# A nanobody against a DUF7124 domain-containing protein

The target is a DUF7124 domain-containing protein from Halococcus salifodinae.

Target sequence: MTLAVDLAALHRLQNPRAVVVDTRQWAQHVGIVAKDSDAAVGFTTRHVIRRDFPRNSCDRKTALKNAHSRFKTDRHVYVGVEDSRILAEGSEWEFLYVETAAEMAGWLLGDDTCDDRTLRARLRKLF

Starting nanobody: QVQLQESGGGLVQPGGSLRLSCAASGTISRLNFMGWYRQAPGKERELVASIFTPRGLRYAESVEGRFTISRDNVKNTLYLQMNSLKPEDTAMYYCRDFQTRSWGQGTQVTVSS

Predicted starting complex, target first:
Amino acid sequence: MTLAVDLAALHRLQNPRAVVVDTRQWAQHVGIVAKDSDAAVGFTTRHVIRRDFPRNSCDRKTALKNAHSRFKTDRHVYVGVEDSRILAEGSEWEFLYVETAAEMAGWLLGDDTCDDRTLRARLRKLF
Amino acid sequence: QVQLQESGGGLVQPGGSLRLSCAASGTISRLNFMGWYRQAPGKERELVASIFTPRGLRYAESVEGRFTISRDNVKNTLYLQMNSLKPEDTAMYYCRDFQTRSWGQGTQVTVSS
């Protein structure tokens, strides 16, 4: 499996480095795609996250297309947020909302340092 | 739309076993991201097990070693093998397709002497 994670999705996770490390137990290739490529570089540097793609600065649609061409795995999965869902429509990428992926994989959602009961209530409604 | 139908629930004594099935039908469904949830009376629905790759299996701590999730992609069917059943396993069991966020109607499991 080739996994792409949207930067906006990573921002919703308490420990994004630990999440990316966990994904490598079941995904052969892991990339991070972002609306703002410079923000993705800054985030991955700050959190000490290794990504397999994109190699070059490009928009998310181009990053997904190029990764599909490079990585010939049986499945291509894109973990994102509501406004990123459109990027997977009509493509080879299977879309998952980050809240759903987090529940399925046992990842923690939340804020930086405080427990946000309001956020958890919203996630329960989505599930 | 995906349609999910659970079966295989019932009444069983402590230490017994049950196998739950979830048949998927409707618009193109690959059982790629699936899970089993349960809801006991007066409690919130909780994830019991999930499967998303042959290596991507997750279990709730309370069922690990006793329950096994599996799927048959030819039959579009998700399974939950439940062994060494305990009274606290009594609940309505639901399957879910994570990609469509769809739920089944549920199958009751009752563990009682």
């Amino acid at each position: 499996m080739t996994l792409a994670v949207d930067l906006a999705a990573l921002h919703r996770l308490q420990n994004p480095r630990a999440v990316v490390v966990d994904t490598r137990q079941w995904a052969q290739h892991v990339g991070i795609v972002a609306k703002d490529s410079d923000a993705a570089v800054g985030f991955t540097t700050r959190h000490v996250i290794r990504r397999d793609f994109p190699r070059n600065s490009c928009d998310r649609k181009t990053a997904l297309k190029n990764a599909h061409s490079r990585f010939k795995t049986d499945r291509h999965v894109y973990v994102g947020v509501e406004d990123s869902r459109i990027l997977a429509e009509g493509s080879e990428w299977e879309f998952l909302y980050v809240e759903t992926a987090a529940e399925m994989a046992g990842w923690l959602l939340g804020d930086d340092t405080c427990d946000d009961r309001t956020l958890r209530a919203r996630l329960r409604k989505l599930f | 739309q995906v349609q999910l139908q659970e079966s295989g629930g019932g009444l069983v004594q402590p230490g017994g076993s049950l196998r739950l099935s979830c048949a998927a039908s409707g618009t193109i469904s690959r059982l790629n991201f699936m899970g089993w949830y349960r809801q006991a009376p007066g409690k919130e629905r909780e994830l019991v097990a999930s499967i998303f790759t042959p290596r991507g299996l997750r279990y709730a701590e309370s069922v690990e070693g006793r329950f096994t999730i599996s799927r048959d992609n030819v039959k579009n069917t998700l399974y939950l093998q439940m062994n060494s059943l305990k009274p606290e396993d009594t609940a309505m069991y639901y399957c879910r397709d994570f990609q469509t966020r769809s739920w089944g109607q549920g199958t009751q499991v009752t563990v009682s002497s």

The nanobody gathers Phe33, Ser50, Phe52 and Phe98 around the target's helical Met104. Its Tyr37 hydrogen-bonds to target Glu103, and its Arg58 forms a salt bridge with target Asp22. Numbering is sequential along each chain, following no antibody scheme. All structures and outcomes here are computed predictions, unverified by measurement.

## 1. Ser50→Glu, Phe52→Val, Arg101→Phe

Ser50 hydrogen-bonds to the backbone of target Met104, Phe52 rests against target Trp26, Met104 and Ala105, and Arg101 meets target Tyr97. Due to these mutations, the predicted interaction is severely undermined. No reliable pose emerges, perhaps because a snug hydrophobic site gains charge and loses a ring.

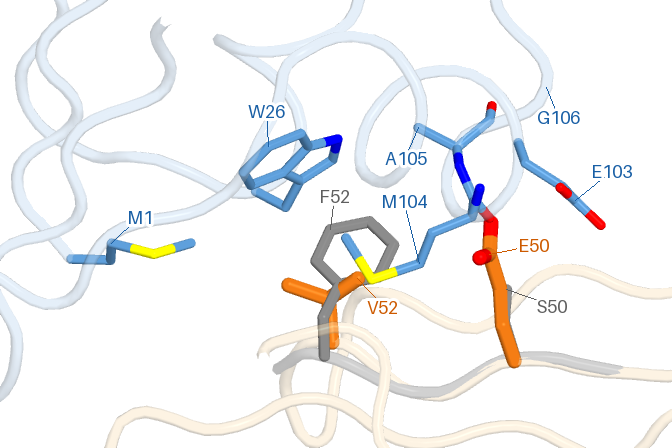
Phe52→Val and Ser50→Glu overlaid on the earlier pose near target Trp26 and Met104, with old side chains gray, new ones orange and target residues blue. Throughout, dashed lines are the polar contacts of just the one model drawn; some don't hold up in repeat predictions, and the text doesn't count them.

## 2. Phe33→Ile, Arg96→Tyr, Phe98→Tyr

Both phenylalanines contact target Met104, while Arg96 grazes target Glu103. Against the current lead, this variant likely loses heavily on binding. It cannot be placed confidently, and no single mutation can be blamed.

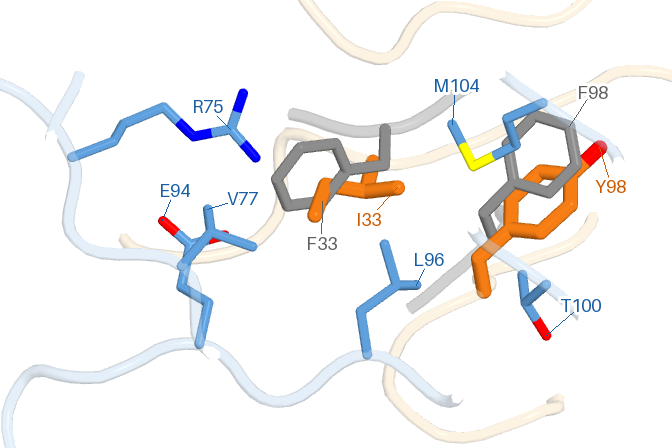
Phe33→Ile and Phe98→Tyr near target Val77, Leu96 and Met104.

## 3. Phe33→Tyr, Ser50→Asp, Phe98→Ile, Arg101→Tyr

The first three positions surround target Met104, and Arg101 lies against target Tyr97. The predicted effect on binding is strongly negative. The pose is uncertain; added polarity may suit the methionine poorly.

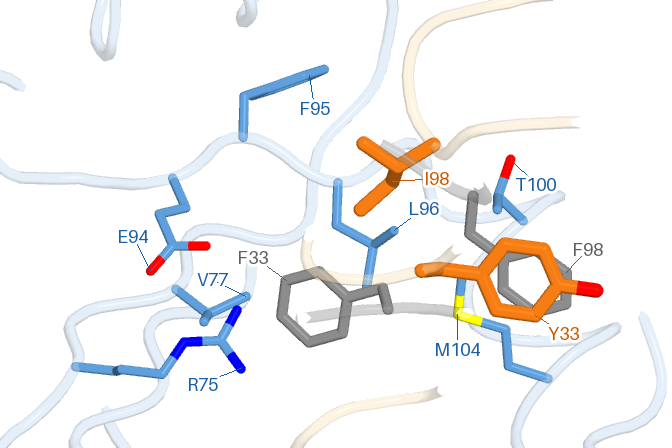
Phe33→Tyr and Phe98→Ile near target Leu96, Thr100 and Met104.

## 4. Phe33→Asn, Phe52→Pro, Thr53→Tyr, Phe98→His

The three phenylalanines flank target Met104, and Thr53 touches target Met1 and Trp26. These mutations greatly undermine the modelled interaction. No dependable pose remains, plausibly because so much hydrophobic surface disappears.

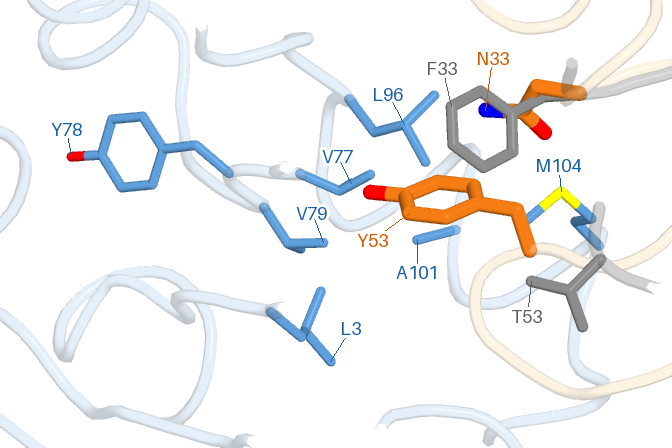
Thr53→Tyr and Phe33→Asn overlaid on the earlier pose near target Val77, Leu96 and Met104.

## 5. Phe52→Arg, Arg58→Tyr, Arg96→Gly, Arg101→Ser

The original residues reach target Trp26, Asp22, Glu103 (faintly) and Tyr97, respectively. Against the current lead, the variant likely ties on binding, and the starting design stays. In a different pose, Arg52 takes over the salt bridge to target Asp22, possibly compensating for Tyr58, which makes no lasting contact.

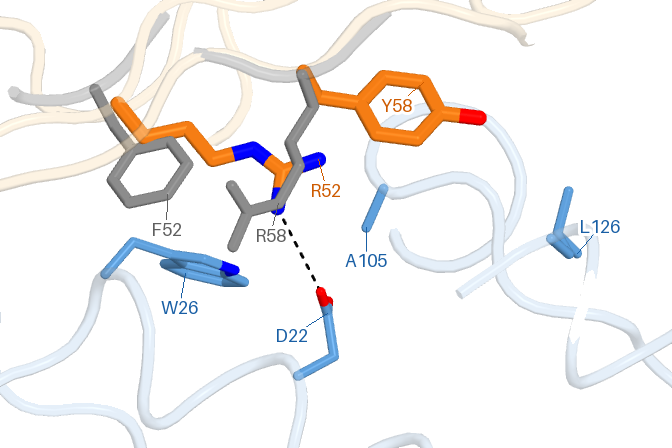
Phe52→Arg and Arg58→Tyr near target Asp22 and Trp26, with the old binder overlaid on the variant's pose.

## 6. Ser29→Tyr, Thr53→Ser, Gln99→Leu

Ser29 has no stable partner, Thr53 contacts target Met1 and Trp26, and Gln99 skims the target's Glu94–Leu96 strand. The predicted effect on binding is positive, and this variant becomes the current lead. Leu99 settles against target Leu96, a plausible hydrophobic gain, while Ser53 touches only lightly and Tyr29 finds no steady contact.

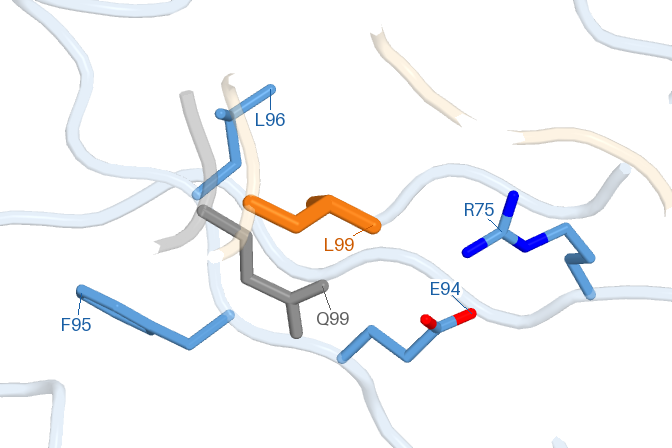
Gln99→Leu beside target Glu94, Phe95 and Leu96.

## 7. Leu99→Gln

This reversion removes the leucine lying against target Leu96. Due to the mutation, the predicted interaction is undermined. Glutamine only brushes the strand, supporting a contribution from leucine's nonpolar packing.

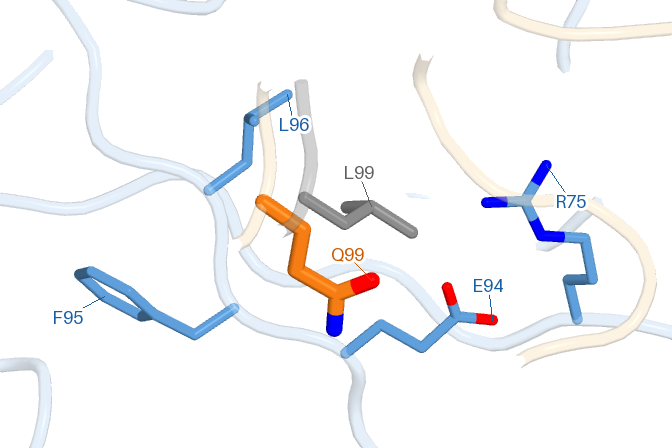
Leu99→Gln beside target Glu94, Phe95 and Leu96.

## 8. Asn32→Asp, Ser50→Phe, Gly56→Ile

Asn32 and Gly56 graze target Arg75 and Trp26, respectively, while Ser50 bonds to the target backbone. Against the current lead, the variant likely loses badly. No trustworthy pose results; phenylalanine cannot supply serine's hydrogen bond and may crowd the site, though its effect is not isolated.

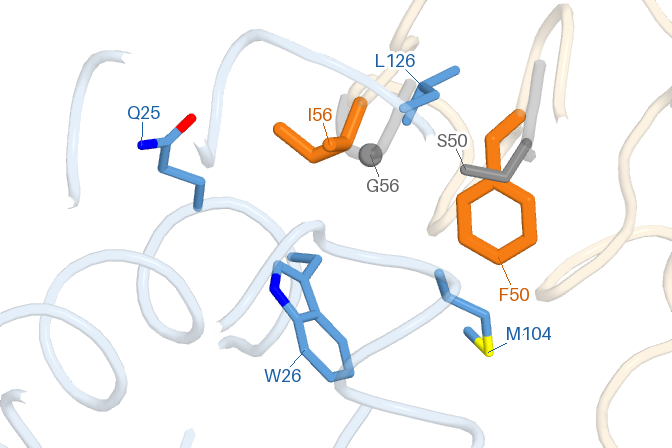
Ser50→Phe and Gly56→Ile near target Trp26 and Met104.

## 9. Tyr29→Asp, Phe52→Trp, Ser53→Ile, Arg58→His

Tyr29 lacks a steady partner, Phe52 and Ser53 adjoin target Trp26, and Arg58 contacts target Ala105 and Gly106. The computed effect on binding is strongly negative. Yet Trp52 reaches additional target residues, Leu96 and Ala101, and His58 hydrogen-bonds to the target backbone. The contacts do not explain the loss.

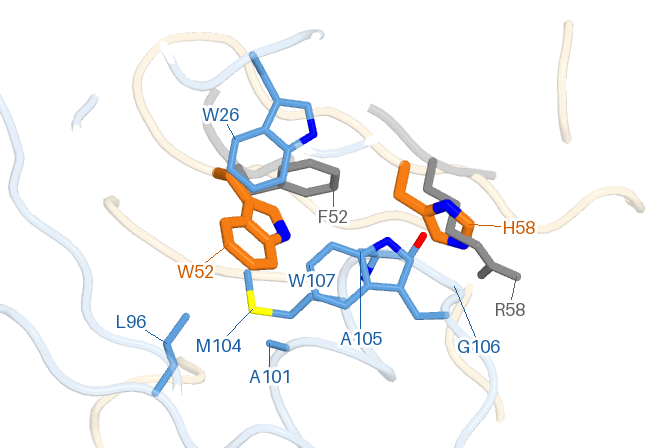
Phe52→Trp and Arg58→His near target Trp26, Met104 and Ala105.

## 10. Phe52→Ile

Phe52 spans target Trp26, Met104 and Ala105. With this mutation, the modelled interaction is undermined. Isoleucine keeps the first two contacts but misses the alanine, suggesting insufficient reach in this setting.

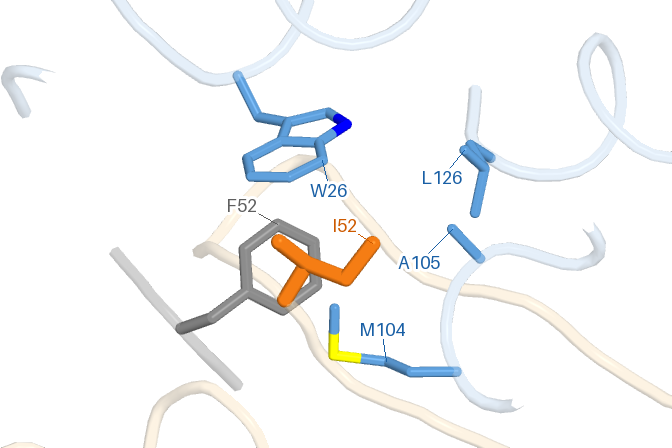
Phe52→Ile among target Trp26, Met104 and Ala105.

## 11. Arg55→Leu

Arg55 makes glancing contact with target Gln25. Against the current lead, the mutation likely loses on binding. Leucine makes the same faint contact, leaving the cause unclear.

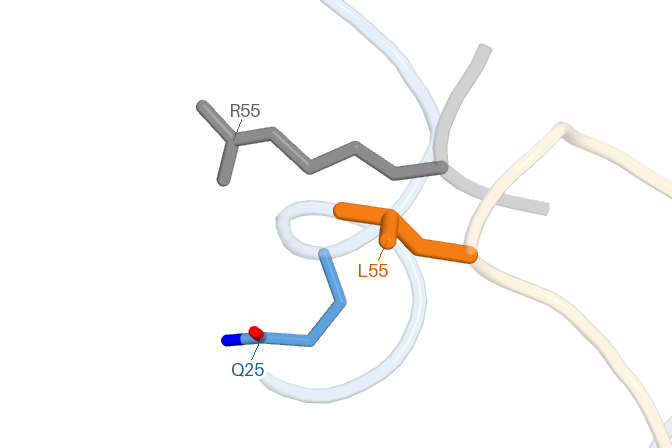
Arg55→Leu beside target Gln25.

## 12. Ser53→Thr

Ser53 lightly touches target Met1 and Trp26. The predicted effect of restoring threonine is strongly negative. Thr53 presses against target Trp26, while binder Arg96 loses the salt bridge it makes with target Glu103 in the lead. The extra methyl group may shift the nanobody enough to separate that pair.

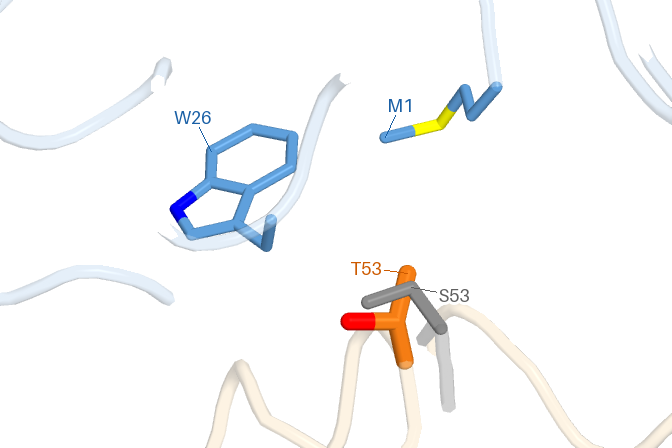
Ser53→Thr beside target Met1 and Trp26.

## 13. Leu99→Tyr

Leu99 rests on target Leu96. Due to this mutation, the computed interaction is undermined. Tyrosine lies against target Glu94 instead, suggesting that the leucine pairing matters more than bulk.

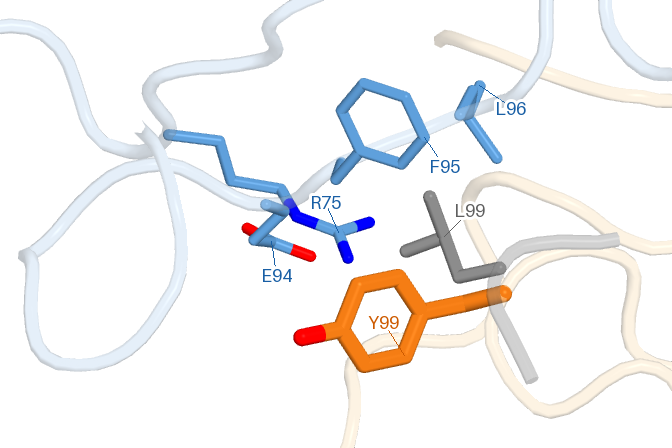
Leu99→Tyr beside target Glu94 and Leu96.

## 14. Tyr29→Ser, Leu99→Gln, Arg101→Lys

Tyr29 has no persistent contact, while Leu99 and Arg101 cover target Leu96 and Tyr97. Against the current lead, this variant likely loses on binding. Gln99 and Lys101 merely skim the strand, and that looser packing may outweigh a regained salt bridge between binder Arg58 and target Asp22.

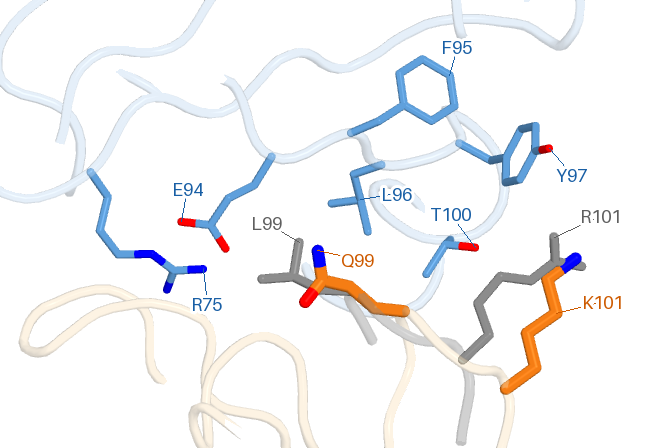
Leu99→Gln and Arg101→Lys near target Leu96 and Tyr97.

## 15. Arg96→Lys

Arg96 forms a salt bridge with target Glu103. The expected effect on binding is negative. Lysine keeps the charge but loses the contact, so arginine's reach and broad guanidinium group probably matter.

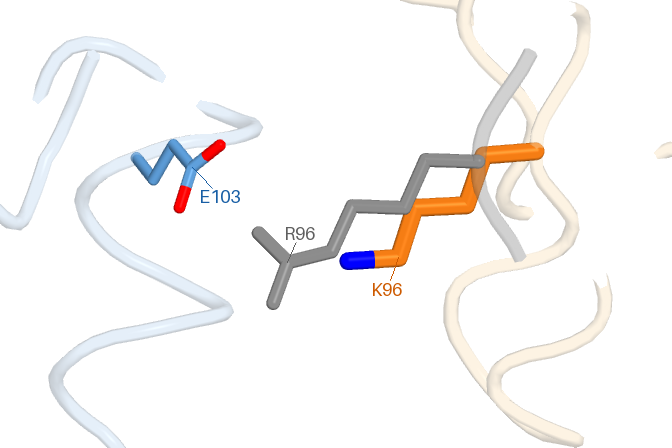
Arg96→Lys beside target Glu103.

## 16. Asn32→Asp

Asn32 just reaches target Arg75. Due to the mutation, the predicted interaction is reinforced, and this variant becomes the current lead. Asp32 nestles against that arginine and forms a salt bridge, the likely source of the gain. The loss in variant 8 therefore probably arises from its other mutations.

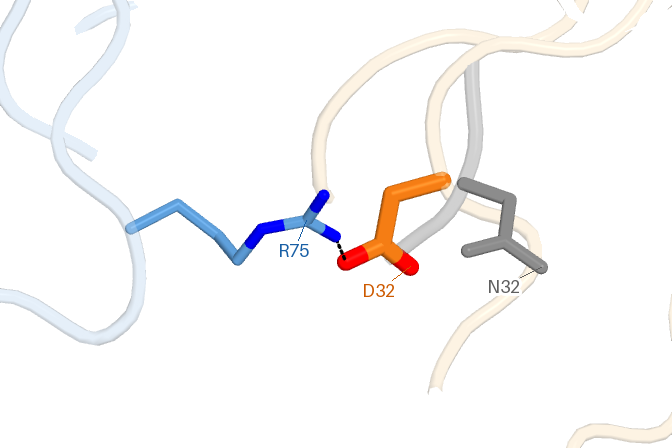
Asn32→Asp beside target Arg75.

## 17. Arg30→Gly, Phe52→Ile, Gly56→Ala, Arg101→Leu

Arg30 sits near the like-charged target Arg75, Phe52 and Gly56 adjoin target Trp26, and Arg101 contacts target Tyr97. Against the current lead, the variant likely wins on binding, and all four mutations carry forward.

Gly30 removes a probable repulsion, Leu101 adds contact with target Thr100, and Ala56 brushes target Gln25 and Trp26. Ile52, unfavorable alone earlier, now reaches target Ala105. Binder Asp32 loses its salt bridge, while binder Arg58 regains one with target Asp22. No single mutation can take the credit.

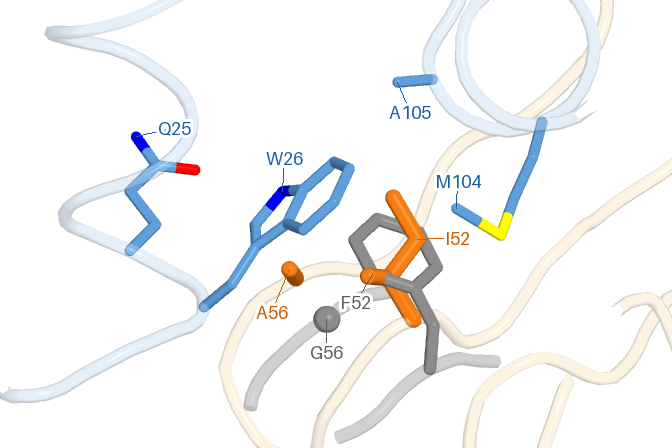
Phe52→Ile and Gly56→Ala near target Gln25, Trp26 and Ala105.

## 18. Asp32→Gly, Ser50→Thr, Leu99→Pro

Asp32 now grazes target Arg75, Ser50 bonds to the backbone of target Met104, and Leu99 covers target Leu96. The predicted effect on binding is strongly negative. Thr50 keeps its hydrogen bond and Gly32 gains one through its backbone, but Pro99 only skims the strand. Lost packing and altered loop geometry are plausible causes.

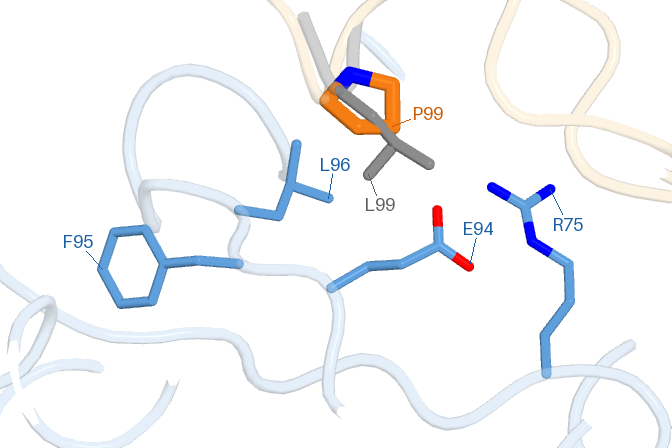
Leu99→Pro beside target Glu94, Phe95 and Leu96.

## The final design

Variant 17 is the best overall, predicted to bind far better than the start, with a confidently modelled interface. It carries Ser29→Tyr, Arg30→Gly, Asn32→Asp, Phe52→Ile, Thr53→Ser, Gly56→Ala, Gln99→Leu and Arg101→Leu. Here Tyr29 lies against target Arg75 and Glu94.

Final sequence: QVQLQESGGGLVQPGGSLRLSCAASGTIYGLDFMGWYRQAPGKERELVASIISPRALRYAESVEGRFTISRDNVKNTLYLQMNSLKPEDTAMYYCRDFLTLSWGQGTQVTVSS

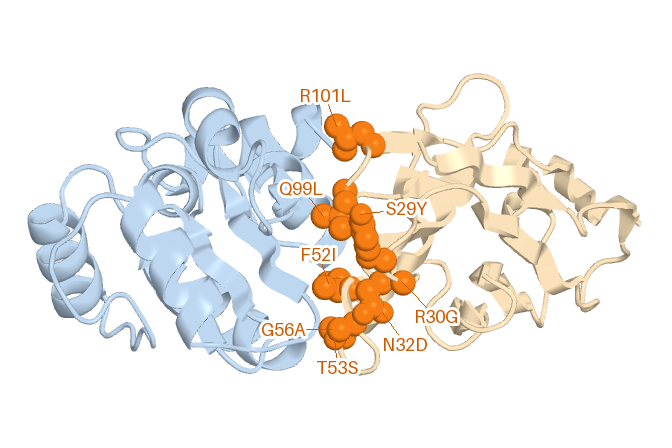
The final complex, with the target pale blue, the binder pale orange and side chains that differ from the start as orange spheres.

## What this target wants

The predictions favor hydrophobic coverage of target Trp26, Leu96 and Met104, supplied by binder Phe33, Ile52, Phe98 and Leu99, with Leu101 extending it to target Tyr97. Leucine outperforms glutamine and tyrosine at binder position 99, whereas isoleucine at 52 succeeds only alongside other mutations.

Around this core, they favor binder Arg96 and Tyr37 facing target Glu103, binder Ser50 bonding to the target backbone, and binder Arg58 facing target Asp22. Aspartate at binder position 32 suits the neighborhood of target Arg75, although the salt bridge does not persist.

They disfavor threonine at binder position 53, leucine at 55 and lysine at 96. Every variant altering binder Phe33, Ser50 or Phe98 is predicted to fare far worse, so these are best retained, though none is tested alone.